Mutating an antibody Fv against bacterial ketosteroid isomerase

Target, ketosteroid isomerase: MKENNKIILQKANEAISKGNYEEFLQYCTNDTKWIFVGDQILNGKEAVRKWMSNEYIQPPQNEVKNLIAENDYLTAIGQIAVMNENKESIKYSYCDVWRFRDGKMAELTAFVIEYKDLKDRK

Starting heavy and light chains, each numbered sequentially: VH: EVQLVQSGAEVKKPGESLKISCKGSGYTFTDHFIGWVRQMPGKGLEWMGDIDLEHDIVYYSEKFKVQVTISADKSISTAYLQWSSLKASDTAMYYCARLTKNGRGVLEYWGQGTLVTVSS VL: DIVMTQTPLSLSVTPGQPASISCRSSQSLVSVFHRNKLHWYLQKPGQSPQLLIYEASNRFEGVPDRFSGSGSGTDFTLKISRVEAEDVGVYYCMQSKQDPTTFGQGTKVEIK

In silico complex, binder last:
């Protein structure tokens, strides 16, 4: 069950990386709920579809660093690169807490922070 | 050249039905959303809803979702806005607009508008 | 719903002088990926609205460089460096961060 949820998320992330957003949505429940902490809440698959259409100029590049599973929850920690309006790729660190229901992604609680290289001096 | 051409002005009585059109040309029609915006006489702009022509999904403003129907005929590159029973308060200018393809929610090209007058 | 408040609602400008229009939102318009979902439109007398500025500061194609947008979060400004006769009309800000998409009340710009 928990290993199956890891495989599901990996396939879903692969779909997004190829721009196959309809394939990604097949891994979500119809009532999926996305909570971007400090930003907004998206209720339902249709809201998520419109949000991805509005936010992704090109498919984002995702690099998962850790996957932590417990019961119906799967936490993914990693980095995502998203293109801005100036065609620059901007890197973000994230912690995505997914709740699964019947093998589908039912809820996302997302913490997303712009990646900053703290090696800058002076 | 991207163009959105709307149907002509309408004069109607309360209770009548109406379907106005917006024909897109100069681009791949299903690659873009079409949005509808109301402007009541002497008033500002109000978003009514938009249609995702790739997935056949309509996103309505709560204010308008029981008052109008947004639809399209992809074979003739045309979007529609329709009322089953007009009210005098529906008197307004109605614009269609094409949204940006890559998800900015921006109304980039606008039709010329269709004036709808509903009077007893 | 995100409320958009424009100030001033009316502006009379001497030709060649600058004009500034403010738009304030009831919630932040900055997306999780740091894009400002705020846009500016001009509706000239008797015409359809036309896009001027998208995502706070980007001029749409064909828009003269005397138009500029700035701001972030909840406070945004449209500036016209030197107002010309063709710039008269009603200016609207619009947010696209979340449904329902909402417009400001409009700012009428006239030449005195």

All structures and outcomes here were computed rather than measured, with each mutation judged by the quality of its predicted interface.

1. Light Ser31→Tyr + light His34→Tyr ranked far worse than the starting design. In CDR-L1, the serine had hydrogen-bonded to target Glu55, and the histidine had rested against target Tyr92 and Glu114. The mutant could not be placed reliably on the target. Crowding by the larger rings was one possible cause, and the starting sequence remained the working design.

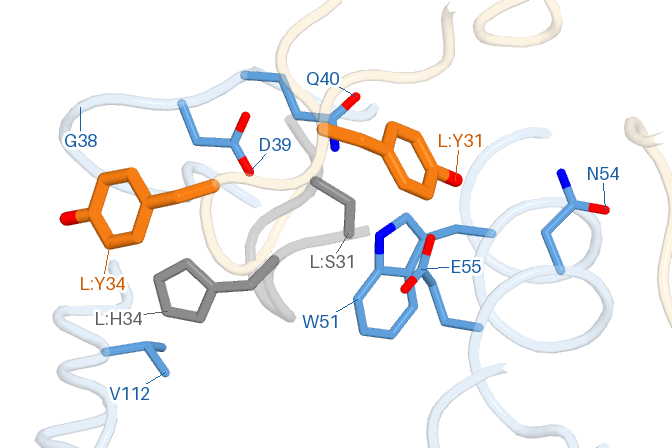
Light Ser31→Tyr + light His34→Tyr near target Asp39, Trp51 and Glu55, with old side chains gray, new ones orange and target residues blue. Here and below, any dashes link polar atoms that lie close in one sampled model; the text counts only contacts that most of the models share.

2. Light Phe33→Ile + light His34→Tyr came out behind in the prediction. Isoleucine kept the contacts with target Val82 and Tyr92, including the backbone hydrogen bond to the latter, but exchanged target Trp51 and Tyr56 for Glu55. The tyrosine added a hydrogen bond to the backbone of target Glu114. Lost aromatic packing may have outweighed that gain.

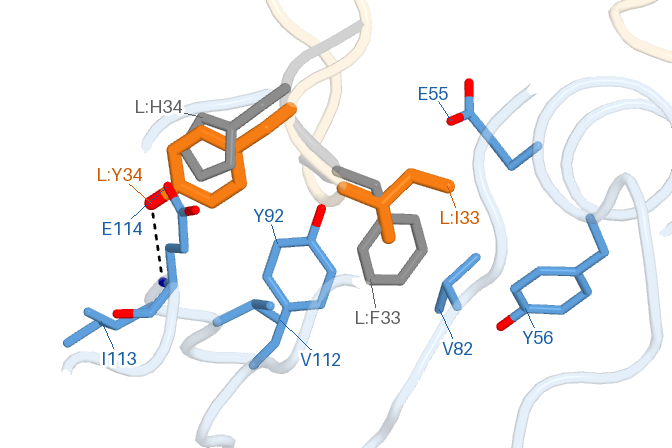
Light Phe33→Ile + light His34→Tyr beside target Tyr56, Val82, Tyr92 and Glu114.

3. Heavy Phe33→Asp + heavy Gly103→Leu left the ranking essentially unchanged and was not kept. The CDR-H1 phenylalanine had only grazed target Ser53, and aspartate found no lasting partner. In CDR-H3, leucine merely brushed target Asn54, so little contact was lost or gained.

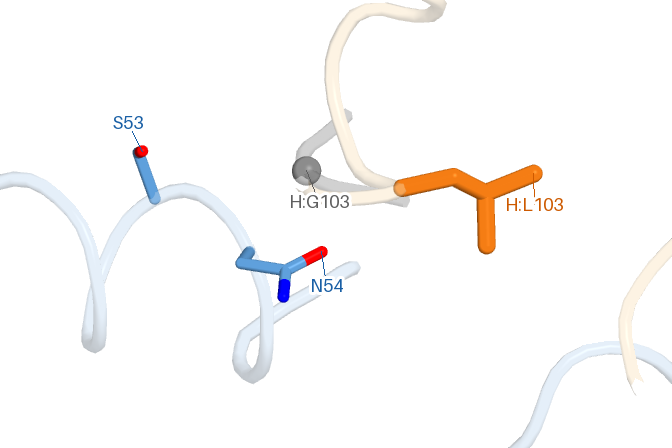
Heavy Gly103→Leu beside target Ser53 and Asn54.

4. With heavy Asp52→Leu + heavy Asn102→Asp, the modelled interface improved. The CDR-H2 aspartate had lacked a stable target contact, whereas leucine lay against target Arg49, whose long side chain offers nonpolar surface. Heavy position 102 stayed at the fringe. The new packing was a plausible cause, although neither mutation was tested alone. This mutant became the working design.

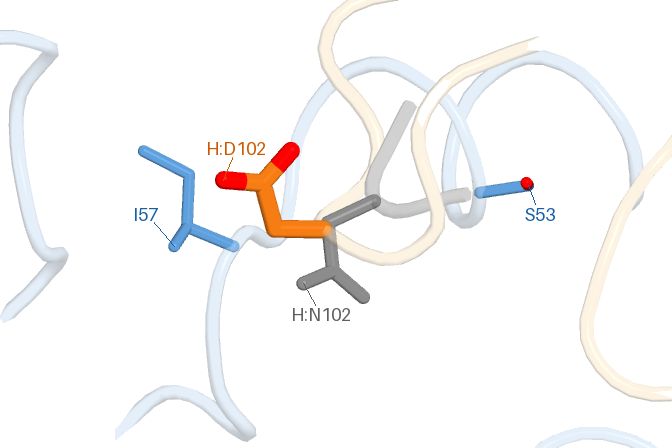
Heavy Asn102→Asp near target Ser53 and Ile57.

5. Heavy His55→Arg + light His34→Phe underperformed the new working design in silico. Arginine formed a salt bridge with target Glu22 in place of a hydrogen bond, but brought its positive charge close to target Arg49. Phenylalanine added packing with target Ile113 but lost histidine's hydrogen bond to target Glu114. Charge repulsion may have contributed, and contacts gained elsewhere did not compensate.

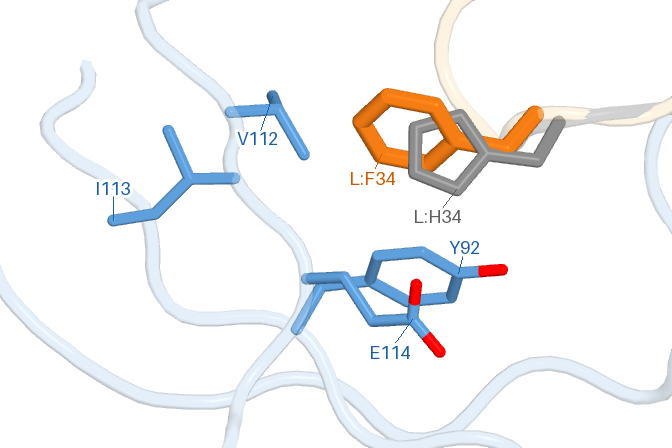
Light His34→Phe beside target Tyr92, Ile113 and Glu114.

6. Heavy Tyr59→Phe + light Asp99→Glu fell far behind in the prediction. Removing the tyrosine hydroxyl cost a hydrogen bond to the backbone of target Glu46, while the ring's packing survived. In CDR-L3, the longer glutamate kept the salt bridge with target Lys50. These modest contact changes did not explain so large a drop.

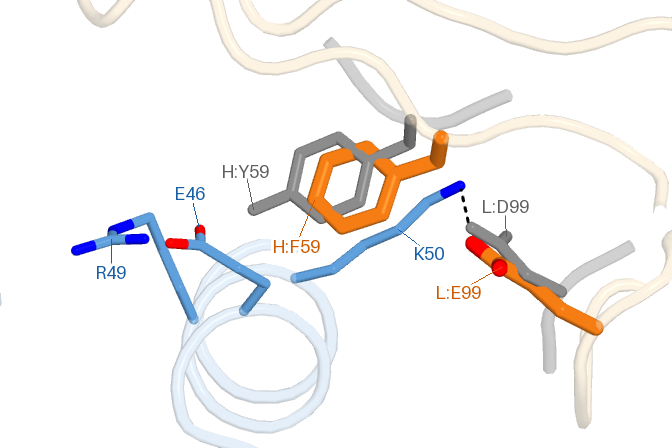
Heavy Tyr59→Phe + light Asp99→Glu with target Glu46, Arg49 and Lys50.

7. Heavy Gly103→Asp + light Val32→Gln ranked far worse, and no dependable complex emerged. The valine had nestled against target Phe36, Trp51 and Val112, a hydrophobic patch probably ill suited to a polar amide. The glycine had skimmed target Ser53 through Glu55, so aspartate might also have met repulsion or restricted the loop.

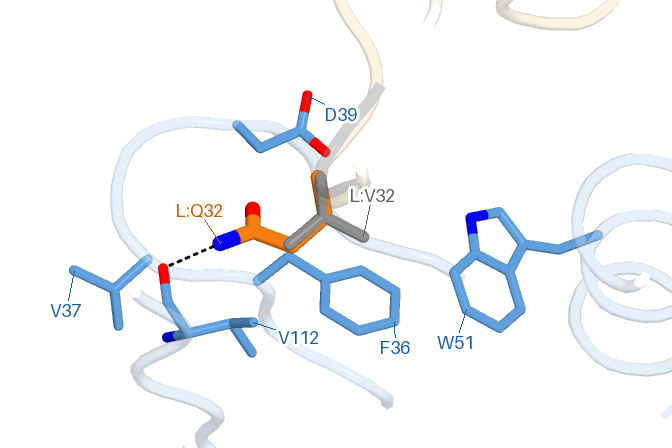
Light Val32→Gln near target Phe36, Trp51 and Val112.

8. Light Phe33→Lys + light Asp99→Trp made the modelled interface deteriorate sharply, leaving the antibody's placement uncertain. Lysine put a charge where a ring had met target Trp51, Tyr56, Val82 and Tyr92. Tryptophan removed the acid that had paired with target Lys50. Either change could have been costly.

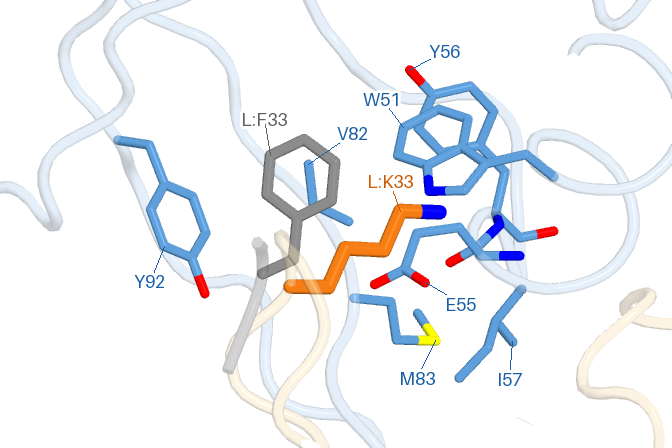
Light Phe33→Lys, overlaid on the earlier design's pose, among target Trp51, Tyr56, Val82 and Tyr92.

9. Light Val32→Ala + light Asn58→Gln ranked worse. Alanine still touched target Phe36, and its backbone hydrogen-bonded to target Asp39, but it no longer reached target Trp51 or Val112. The CDR-L2 glutamine made fuller contact with target Glu85. A single methyl group may have left the hydrophobic patch underfilled.

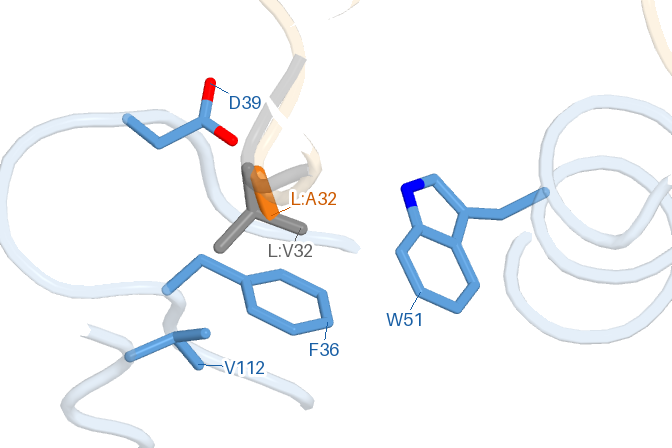
Light Val32→Ala beside target Phe36, Asp39, Trp51 and Val112.

10. Heavy Phe33→Gln + heavy His55→Tyr underperformed by a wide margin in silico. In the working design, the phenylalanine lay against target Lys50 and Ser53, whereas glutamine made only glancing contacts. Tyrosine stayed beside target Glu22 without histidine's hydrogen bond. Among other shifts, heavy Tyr59 lost touch with target Glu46, suggesting a wider disturbance along that helix.

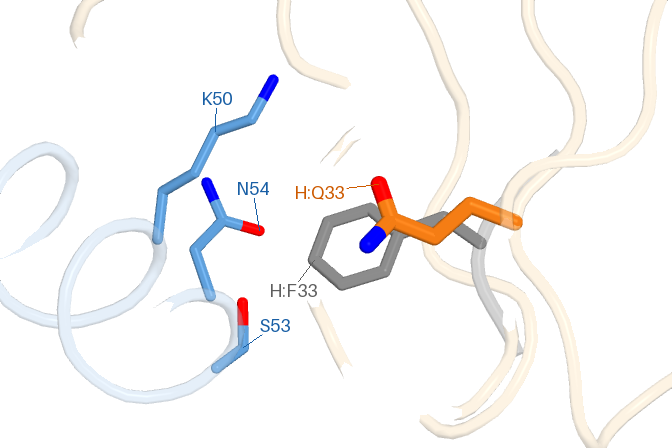
Heavy Phe33→Gln near target Lys50, Ser53 and Asn54.

11. Light Phe33→Lys + light Asp99→Gln came out far behind in the prediction, with no trustworthy binding arrangement. Glutamine was a milder substitute than the tryptophan of mutant 8, so that residue's bulk was not needed for a collapse. Both mutants removed the ring and the acid together, leaving those effects unresolved.

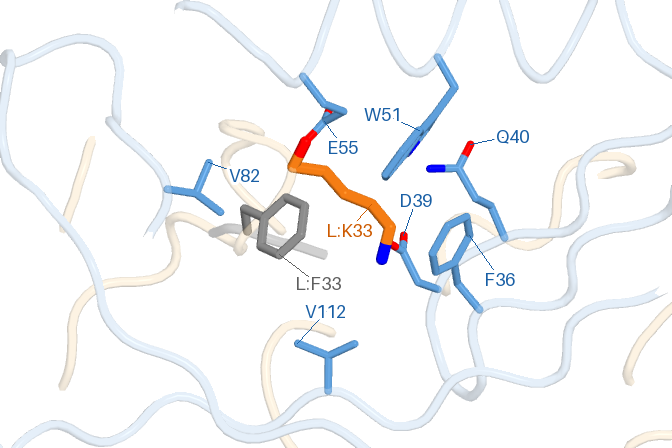
Light Phe33→Lys with target Phe36, Trp51, Glu55 and Val82.

12. Heavy Arg104→Ile + light Val30→Glu outperformed the working design in silico, and both mutations were carried forward. Arginine had brushed target Asn54, Ile57 and Glu85, and isoleucine brushed only the first. Light position 30 grazed target Asp39 before and after. Nearby, light Phe33 gained target Val112 but lost target Tyr56, and other CDR-L1 contacts disappeared. The contacts offered no clear reason for the gain.

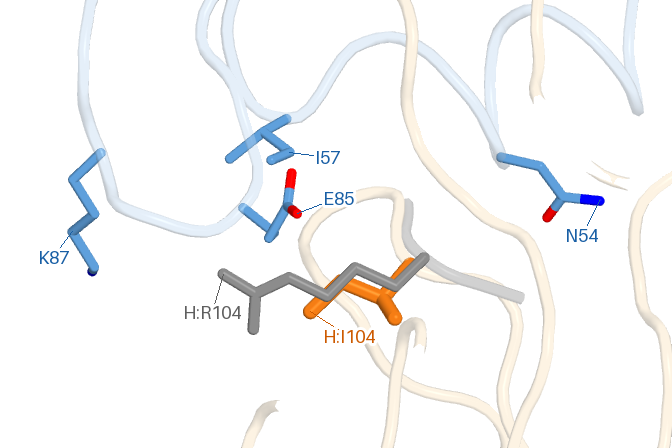
Heavy Arg104→Ile near target Asn54, Ile57 and Glu85.

13. Heavy Tyr59→Gln + heavy Gly105→Leu came out ahead in the prediction and became the working design. Glutamine gave up tyrosine's packing and its hydrogen bond to target Glu46, so that bond was evidently dispensable here. Where glycine had scarcely reached the target, the CDR-H3 leucine settled against target Lys50 and Asn54 and formed a backbone hydrogen bond to the latter. Filling this space probably more than repaid the loss.

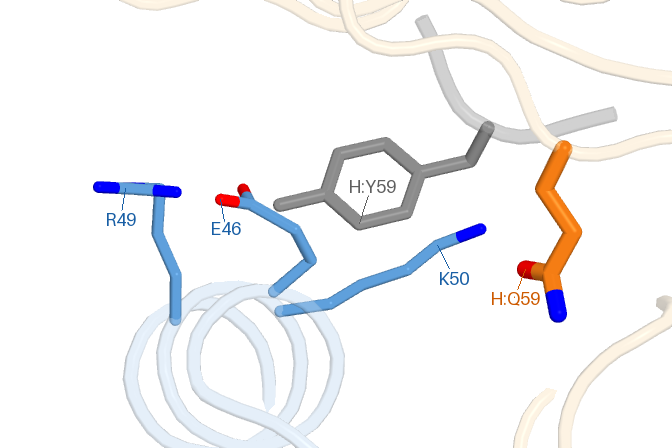
Heavy Tyr59→Gln beside target Glu46, Arg49 and Lys50.

14. Light Phe33→Gln + light Lys37→Gln ranked far worse and could not be positioned with confidence. The phenylalanine had occupied the target's aromatic cluster, while the lysine had hydrogen-bonded to the backbone of target Asn54 and paired with target Glu55. Neutral, polar glutamine presumably replaced neither the ring's packing nor the charge.

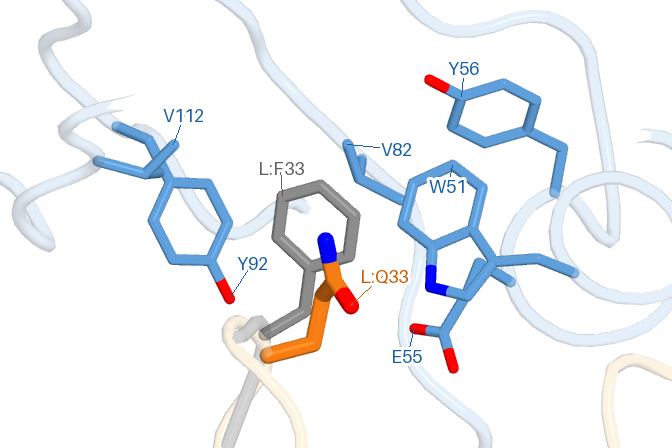
Light Phe33→Gln among target Trp51, Tyr56, Val82 and Tyr92.

15. Heavy Ile57→Val + heavy Leu105→Ile ranked about level with the working design and was set aside. The shorter valine kept target Glu46 but lost target Arg49, which heavy His55 picked up. Isoleucine preserved leucine's contacts and added target Ser53. Both sites appeared to tolerate a similar aliphatic side chain.

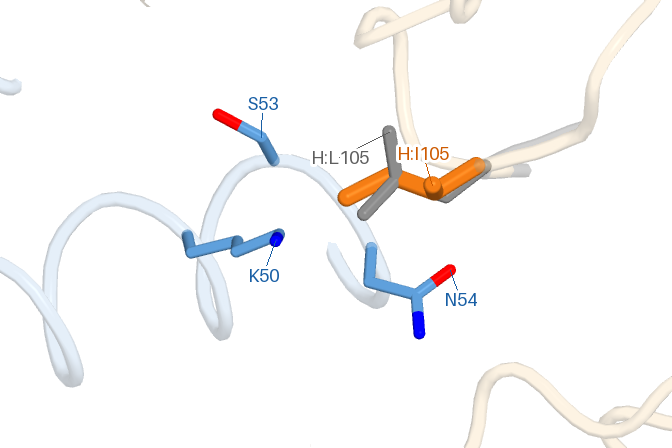
Heavy Leu105→Ile beside target Lys50, Ser53 and Asn54.

16. With light His34→Tyr + light Asp99→Gln, the modelled interface deteriorated. Tyrosine lay against target Tyr92 and Glu114, as histidine had. Glutamine still touched target Lys50 but could not form the salt bridge. That was the clearest loss, although the tyrosine may also have contributed.

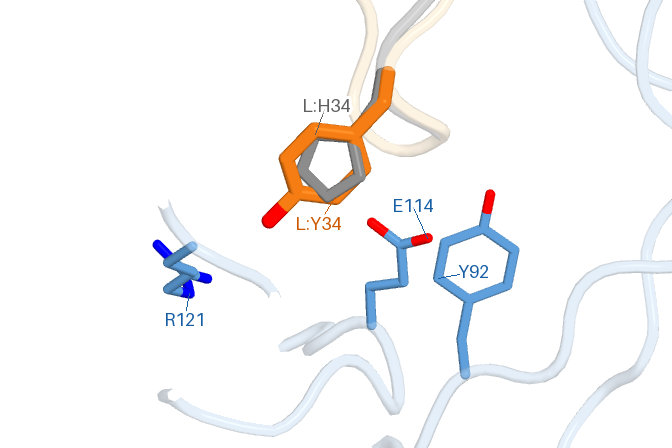
Light His34→Tyr near target Tyr92, Glu114 and Arg121.

The best design overall was mutant 13, which ranked far better than the start and had a confidently predicted interface. It carried heavy Asp52→Leu + heavy Tyr59→Gln + heavy Asn102→Asp + heavy Arg104→Ile + heavy Gly105→Leu + light Val30→Glu.

Final sequences: VH: EVQLVQSGAEVKKPGESLKISCKGSGYTFTDHFIGWVRQMPGKGLEWMGDILLEHDIVQYSEKFKVQVTISADKSISTAYLQWSSLKASDTAMYYCARLTKDGILVLEYWGQGTLVTVSS VL: DIVMTQTPLSLSVTPGQPASISCRSSQSLESVFHRNKLHWYLQKPGQSPQLLIYEASNRFEGVPDRFSGSGSGTDFTLKISRVEAEDVGVYYCMQSKQDPTTFGQGTKVEIK

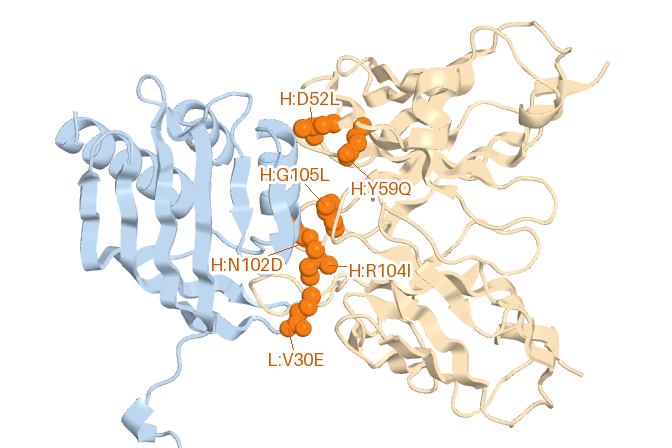
The final complex, with the target pale blue, the binder pale orange and side chains that differ from the start as orange spheres.

Because mutations always came in pairs, preferences at single positions remained inferences. On the light chain, the predictions favored keeping the hydrophobic centre of CDR-L1: an aromatic ring at light 33 against target Trp51, Tyr56, Val82 and Tyr92, and a branched nonpolar residue at light 32 against target Phe36. Around it they favored matched polar partners, with light Ser31 and Lys37 facing target Glu55, light His34 beside target Tyr92 and Glu114, and light Asp99 paired with target Lys50. Light Arg35 and Lys97 also formed salt bridges but were never varied.

On the heavy chain, the predictions favored aliphatic packing along the target helix from Glu46 to Asn54, with leucine or isoleucine at heavy 105 and isoleucine or valine at heavy 57. Heavy Leu52 and Ile104 also arrived in improving pairs. The changes to avoid, as far as the predictions showed, were removing the ring at light 33, making light 32 smaller or polar, enlarging light His34 or heavy His55, and replacing light Asp99, even with glutamate.